Antibody variants against an ABM domain protein

The target was a bacterial ABM domain-containing protein: MATAVVVQYRTRPGAAEENQRSIERVFGELAELHPEGLRYTALRMPDGVGFVHVAIVEGETALTDLPAFREFQAGAADRMAEPPVVTRAAVIGAYHP

The starting antibody Fv, numbered sequentially along its heavy (HC) and light (LC) chains, was: VH: QVQLQQSGPRLVRPSQTLSLTCAISGDSVSSGDYEWSWIRQSPSRGLEWLGRTFYILGIVNDYAVSVKSRITVNPDTSRNQFTLQLNSVTPEDTALYYCARAPIFSEDPYFDYWGQGTLVTVSS VL: QSALTQPASVSGSPGQSITISCTGTSSDVGGLGGATWYQQHPDKAPKVLLYYASNRASGVSSRFSGSKSGNTASLTISGLQAEDQADYHCSSETSSNGLVFGGGTKLTVL

Modelled complex:
Amino acid sequence: MATAVVVQYRTRPGAAEENQRSIERVFGELAELHPEGLRYTALRMPDGVGFVHVAIVEGETALTDLPAFREFQAGAADRMAEPPVVTRAAVIGAYHP
Amino acid sequence: QVQLQQSGPRLVRPSQTLSLTCAISGDSVSSGDYEWSWIRQSPSRGLEWLGRTFYILGIVNDYAVSVKSRITVNPDTSRNQFTLQLNSVTPEDTALYYCARAPIFSEDPYFDYWGQGTLVTVSS
Amino acid sequence: QSALTQPASVSGSPGQSITISCTGTSSDVGGLGGATWYQQHPDKAPKVLLYYASNRASGVSSRFSGSKSGNTASLTISGLQAEDQADYHCSSETSSNGLVFGGGTKLTVL
Repeated sequence: MATAVVVQYRTRPGAAEENQRSIERVFGELAELHPEGLRYTALRMPDGVGFVHVAIVEGETALTDLPAFREFQAGAADRMAEPPVVTRAAVIGAYHP
Repeated sequence: QVQLQQSGPRLVRPSQTLSLTCAISGDSVSSGDYEWSWIRQSPSRGLEWLGRTFYILGIVNDYAVSVKSRITVNPDTSRNQFTLQLNSVTPEDTALYYCARAPIFSEDPYFDYWGQGTLVTVSS
Repeated sequence: QSALTQPASVSGSPGQSITISCTGTSSDVGGLGGATWYQQHPDKAPKVLLYYASNRASGVSSRFSGSKSGNTASLTISGLQAEDQADYHCSSETSSNGLVFGGGTKLTVL
């Protein structure tokens, strides 16, 4: 049974657009590199400031090696309204055609 | 080789703050792949997890409910270590204290490397 | 009081099998992750044996096996050997992102 790391947080008002742009740069790099053993989804919630990341990593993650991911992490604490909530969750199903 | 080396005083008076340090070699406190915990052991209570720190989108800390109002765990990237501060100690806080590492992305957290242990006595 | 219940002691003879139980609630052992088991020899830190109820950690003998049913996890040691004499601890994640341990079980090999 695989485990997902779920990260939930809210940005300060006014920081959500920069947060989204920073995440989009990460996914741009992922689209070029196609690292093995990573399934990663990032969501922006309907309130416009909530974000949810879901990552499934087999072995060592490649995310911390990506320049865009390090830039995203480096700015994240200043954008957040409160500390993120991190949860391990069981993967009961995942589908990608 | 990953190694966790503990330091700190072994005698603390009631109402004072218990402070311990865990120095890390062979890994980084800020790696993003591991979490760093303090765990204590006493004959009456066995092993007790106290709290953890790790780096995902900044610093994240989780603390056991039983000590949440008194505990702080702080990483220090410049010295590659993390600390425990437990305020307002009583003799019930007398225990053998361990620091330990666990993988974040495993199916269940398990502590793969432990410090050597520090016996802290809280008494007048 | 430990959050998880283990027998205080168990004993067995060389070559036998023994089982140690760890009972919690639906919010910990009965949850999705199950239990983790540690072996602790005198004056040493605990060493992981099993995680996720039944996965053996690297380098751990196949004589150690685990299972979970409902809110109870079990550690089984087959082919008991003198060096298995130690304390055994279970732990579990809780539904509130915490971690709890059992009270420990002293195994004596006679």

All structures and binding effects here are model predictions, and experiments might show something different.

The first mutant, HC I104V, had a neutral predicted binding outlook. Both residues hydrogen-bonded to target R88 through the backbone, which probably made the lost methyl group unimportant. The starting design remained the reference, meaning the best design so far.

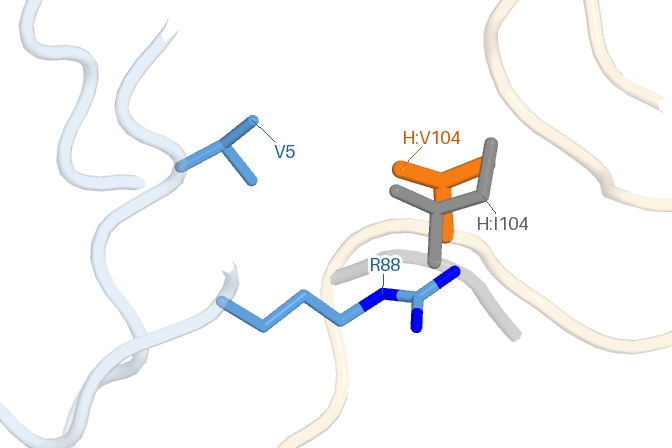
HC I104V near target V5 and R88, with the old side chain gray, the new one orange and target residues blue. Each close-up shows one of several predicted models, with close polar atoms joined by dashes; the text follows the consensus of the predictions, so the two can differ.

Together, HC L57Q, HC P103S and LC N97P were predicted to hurt binding, and gave no reliable structure. HC L57 had nestled among target V7, Y9, F72, A76 and M80, a greasy pocket that may have suited polar glutamine poorly.

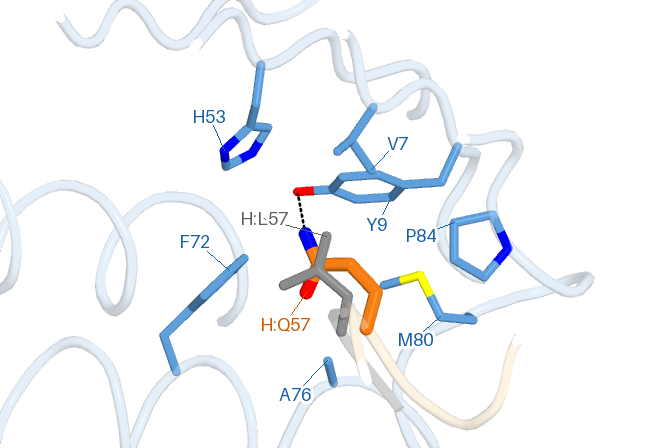
HC L57Q with target V7, Y9, F72 and M80.

The binder bearing HC I56D, HC S106R and LC Y52F was predicted to engage the target far less tightly than the reference. Its placement was uncertain, but HC I56 had rested against target V7 and V86, where burying a charge would probably be costly.

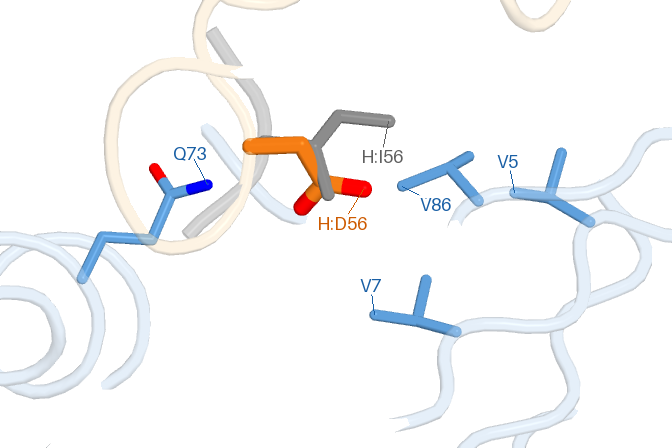
HC I56D with target V7 and V86.

For HC F105V, HC S106L and LC L32V, the computed outlook was strongly negative, with no dependable pose. Valine may have been too short to replace the HC F105 ring against target V5, V57 and T61, though any of the three changes could have contributed.

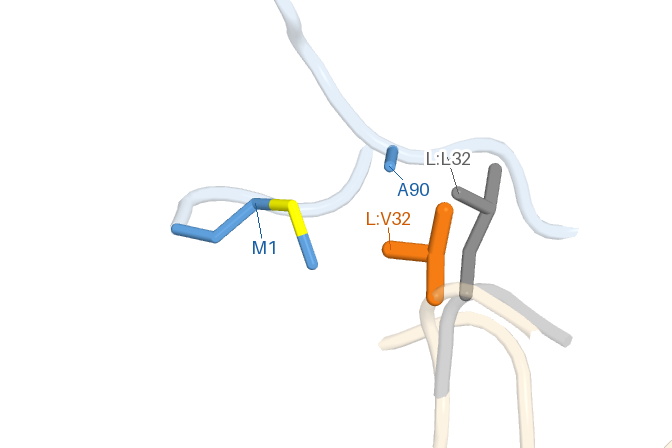
LC L32V laid onto the reference pose, near target M1 and A90.

The HC L57F and HC E107L changes were predicted to help binding greatly. At HC 57, the ring gave up target A76 but added H53 and F69, apparently filling the pocket better. At HC 107, a backbone hydrogen bond to target T3 gave way to leucine packing against M1, T3, R88, A89 and A90. Either change may have outweighed the light chain's lost contacts, including the LC E93 salt bridge to target R88. This mutant became the reference.

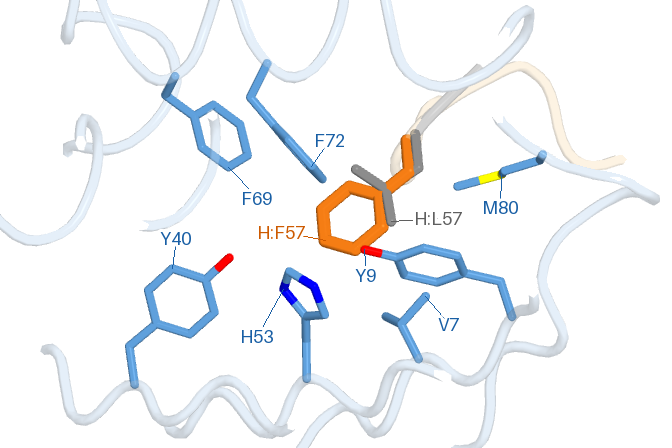
HC L57F with target Y9, H53, F69 and F72.

With HC R52K and HC F57L, the binder was expected to hold less tightly than the new reference. Lysine kept a positive charge close to target R88, while leucine lost target H53 and F69, the likelier cause of the decline.

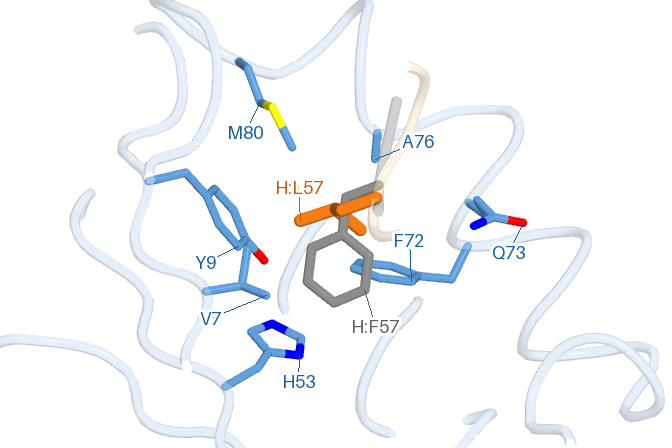
HC F57L with target Y9, H53, F72 and A76.

HC I104E, HC L107W and LC Y52N had a much poorer predicted outlook, and the complex could not be modelled with confidence. Tryptophan may have crowded the space around target T3 and A89, and the shorter asparagine may have lost the LC Y52 hydrogen bond to T3.

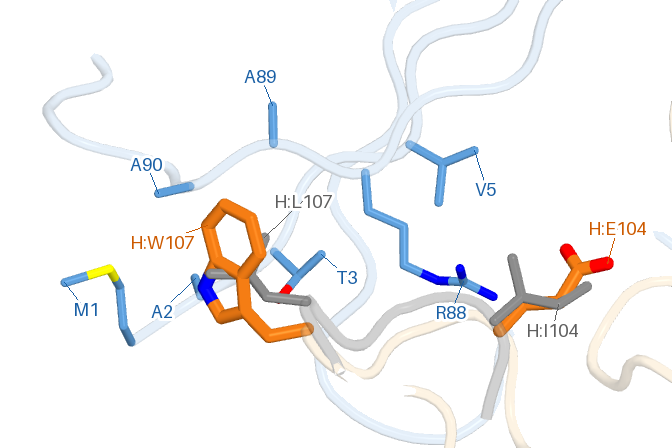
HC L107W and HC I104E with target T3, R88, A89 and A90.

The HC Y34F change was computed to be neutral for binding and was not kept. Removing the hydroxyl removed a hydrogen bond to target E60, suggesting that this bond was worth little.

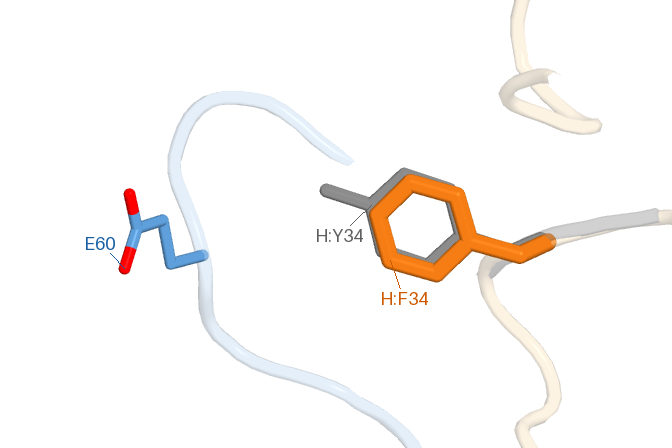
HC Y34F with target E60.

The mutant pairing HC Y34F with HC F105W was predicted to bind less tightly than the reference. Since HC Y34F alone was neutral, tryptophan was the probable cause. Despite its extra bulk, it lost target T61 while retaining V5, A55 and V57.

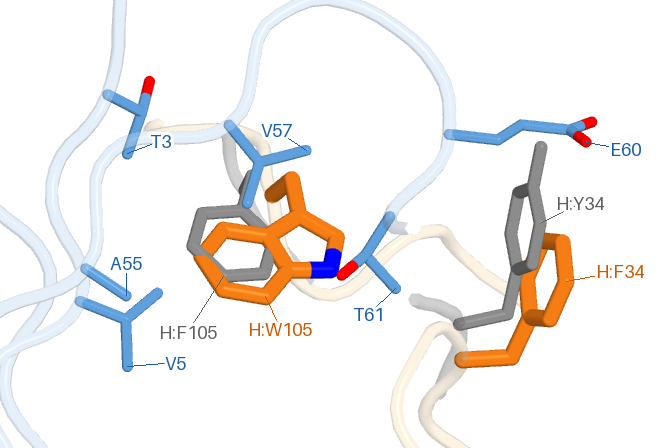
HC F105W and HC Y34F with target V5, V57, E60 and T61.

For HC G32A, the modelled binding outlook was positive. Glycine had only grazed target T64, whereas alanine reached target F69, and the HC F57 backbone gained a hydrogen bond to target Q73. The added methyl may have filled a small gap, and it was carried into the reference.

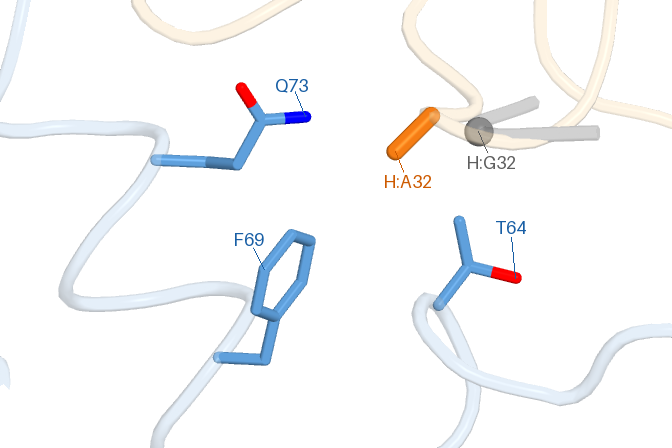
HC G32A with target T64, F69 and Q73.

The HC I56R and HC F57N changes were predicted to hurt binding badly. No trustworthy pose emerged, but charged and polar side chains probably made poor partners for the hydrophobic surface around target V7, F72 and V86.

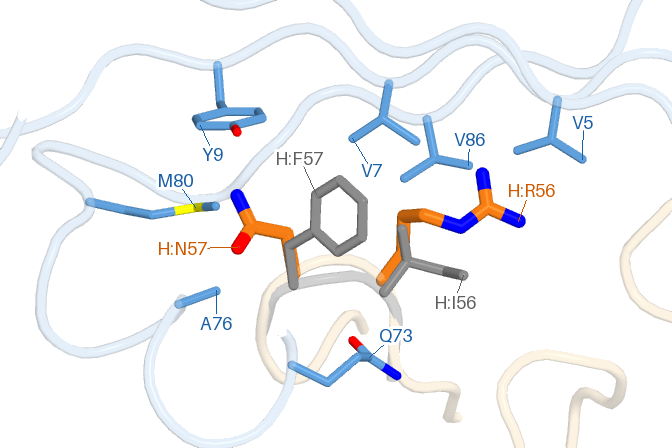
HC F57N and HC I56R laid onto the reference pose, near target V7, Y9 and V86.

The binder carrying HC F57Y and HC F105D was expected to engage far less tightly than the reference. Tyrosine preserved the pocket packing and hydrogen-bonded to target Y40 and H53. Aspartate made a backbone hydrogen bond to target T3 but abandoned V5, A55, V57 and L63. That lost hydrophobic contact seemed the main problem, although a cost from burying the tyrosine hydroxyl could not be excluded.

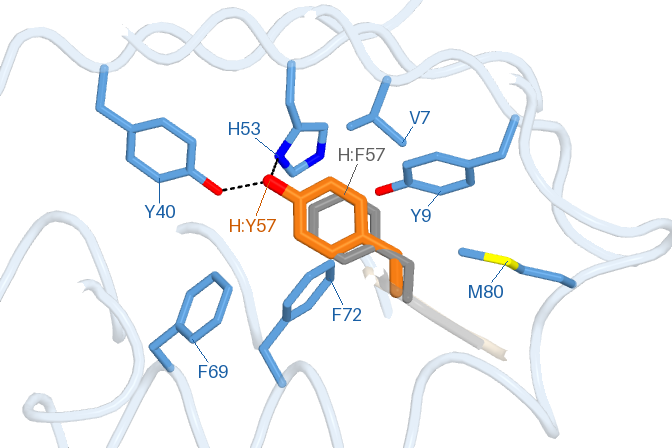
HC F57Y with target Y40, H53, F69 and F72.

HC I56L, HC I59W and LC L32V had a favorable predicted outlook and together formed the next reference. HC L56 still lay against target V7 and V86, HC W59 just brushed target P83 and P84, and LC V32 settled against target A90. Elsewhere, HC A32 shifted from target F69 to T64, which also gained a hydrogen bond with HC D33. No single change could be credited.

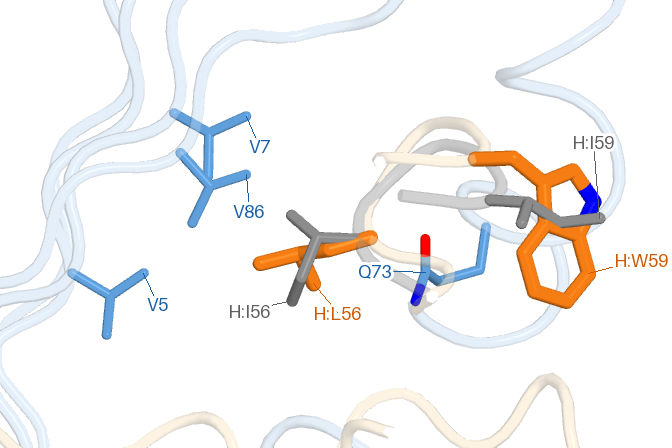
HC I56L and HC I59W with target V7 and V86.

The HC A32G, HC L56K and HC G58Y changes were computed to hurt binding severely, leaving the pose unresolved. They removed the methyl that had helped earlier, put a charge where leucine had met target V7 and V86, and replaced a flexible glycine with a bulky ring. Each was a plausible cost.

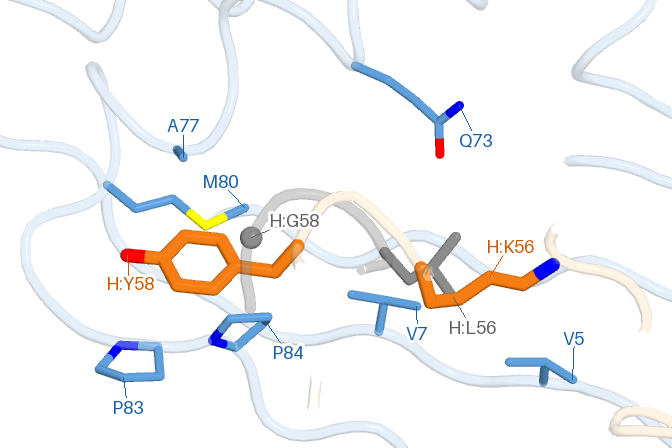
HC L56K and HC G58Y with target V7, A77 and P84.

With HC F57L and HC L107I, the binder was predicted to hold less tightly than the reference. HC L57 lost target F69, and HC I107 kept target A89 and A90 but lost T3 and R88. Both were still hydrophobic, so shape appeared to matter too.

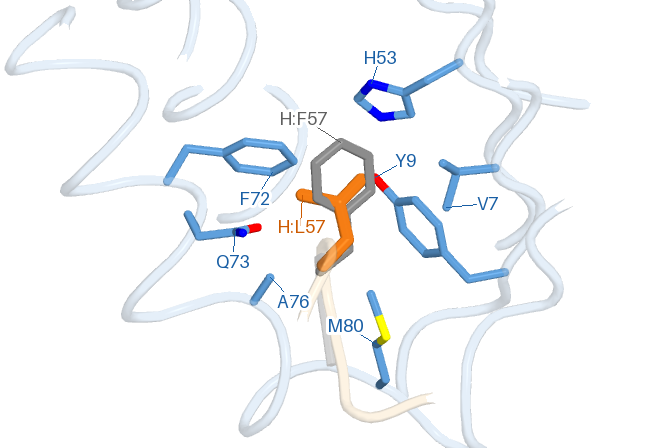
HC F57L with target H53, F72, Q73 and A76.

For HC Y55F, HC I104L and HC F105I, the computed outlook was neutral, and the reference stood. HC F55 still lay against target Q73 and A77, HC L104 kept the backbone bond to target R88, and HC I105 covered target V5 and V57 and added T3. Each seemed to do much the same job as its predecessor.

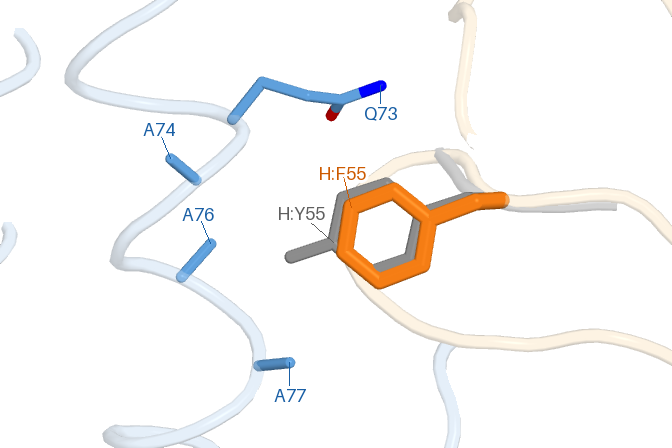
HC Y55F with target Q73 and A77.

The HC F57Q change was predicted to hurt binding greatly. Glutamine added a hydrogen bond to target Q73 but lost the packing against H53 and F69, suggesting that a polar bond could not replace a well-filled pocket.

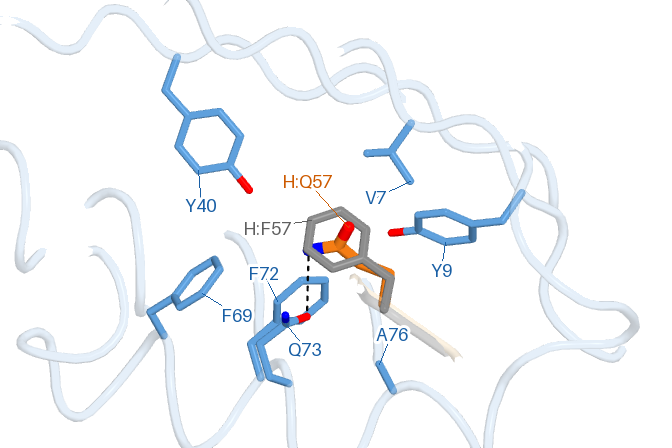
HC F57Q with target Y9, F69, F72 and Q73.

The best design overall carried HC G32A, I56L, L57F, I59W and E107L with LC L32V. It had a confidently modelled interface and was predicted to bind far better than the start: VH: QVQLQQSGPRLVRPSQTLSLTCAISGDSVSSADYEWSWIRQSPSRGLEWLGRTFYLFGWVNDYAVSVKSRITVNPDTSRNQFTLQLNSVTPEDTALYYCARAPIFSLDPYFDYWGQGTLVTVSS VL: QSALTQPASVSGSPGQSITISCTGTSSDVGGVGGATWYQQHPDKAPKVLLYYASNRASGVSSRFSGSKSGNTASLTISGLQAEDQADYHCSSETSSNGLVFGGGTKLTVL

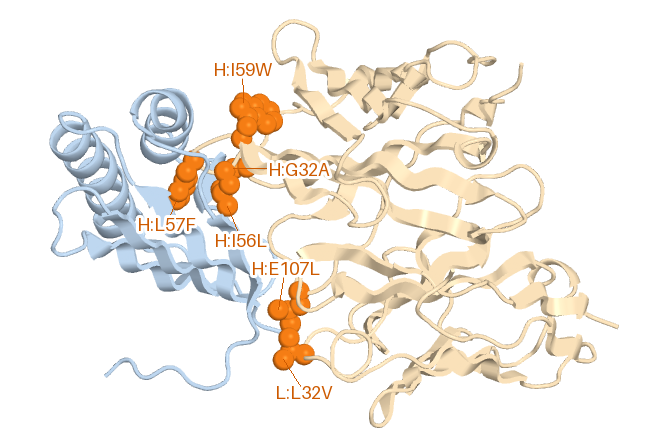
The final complex, with the target pale blue, the binder pale orange and side chains that differ from the start as orange spheres.

The predictions favored a largely hydrophobic grip led by the heavy chain. The clearest preference was for phenylalanine at HC 57, in the pocket lined by target V7, Y9, H53, F69 and F72. The better designs also had leucine or isoleucine at HC 56 against target V7 and V86, phenylalanine or isoleucine at HC 105 against target V5 and V57, and leucine at HC 107 across target T3 and R88 to A90, though that evidence came from combined changes. Alanine beat glycine at HC 32.

Around this core, the best design held target R88 with salt bridges from HC E35 and LC E93 and backbone hydrogen bonds from HC I104 and HC S106, with HC 104 tolerating valine or leucine. The predictions argued against charge at HC 56 or HC 105, against leucine or polar amides at HC 57, and against tryptophan at HC 105.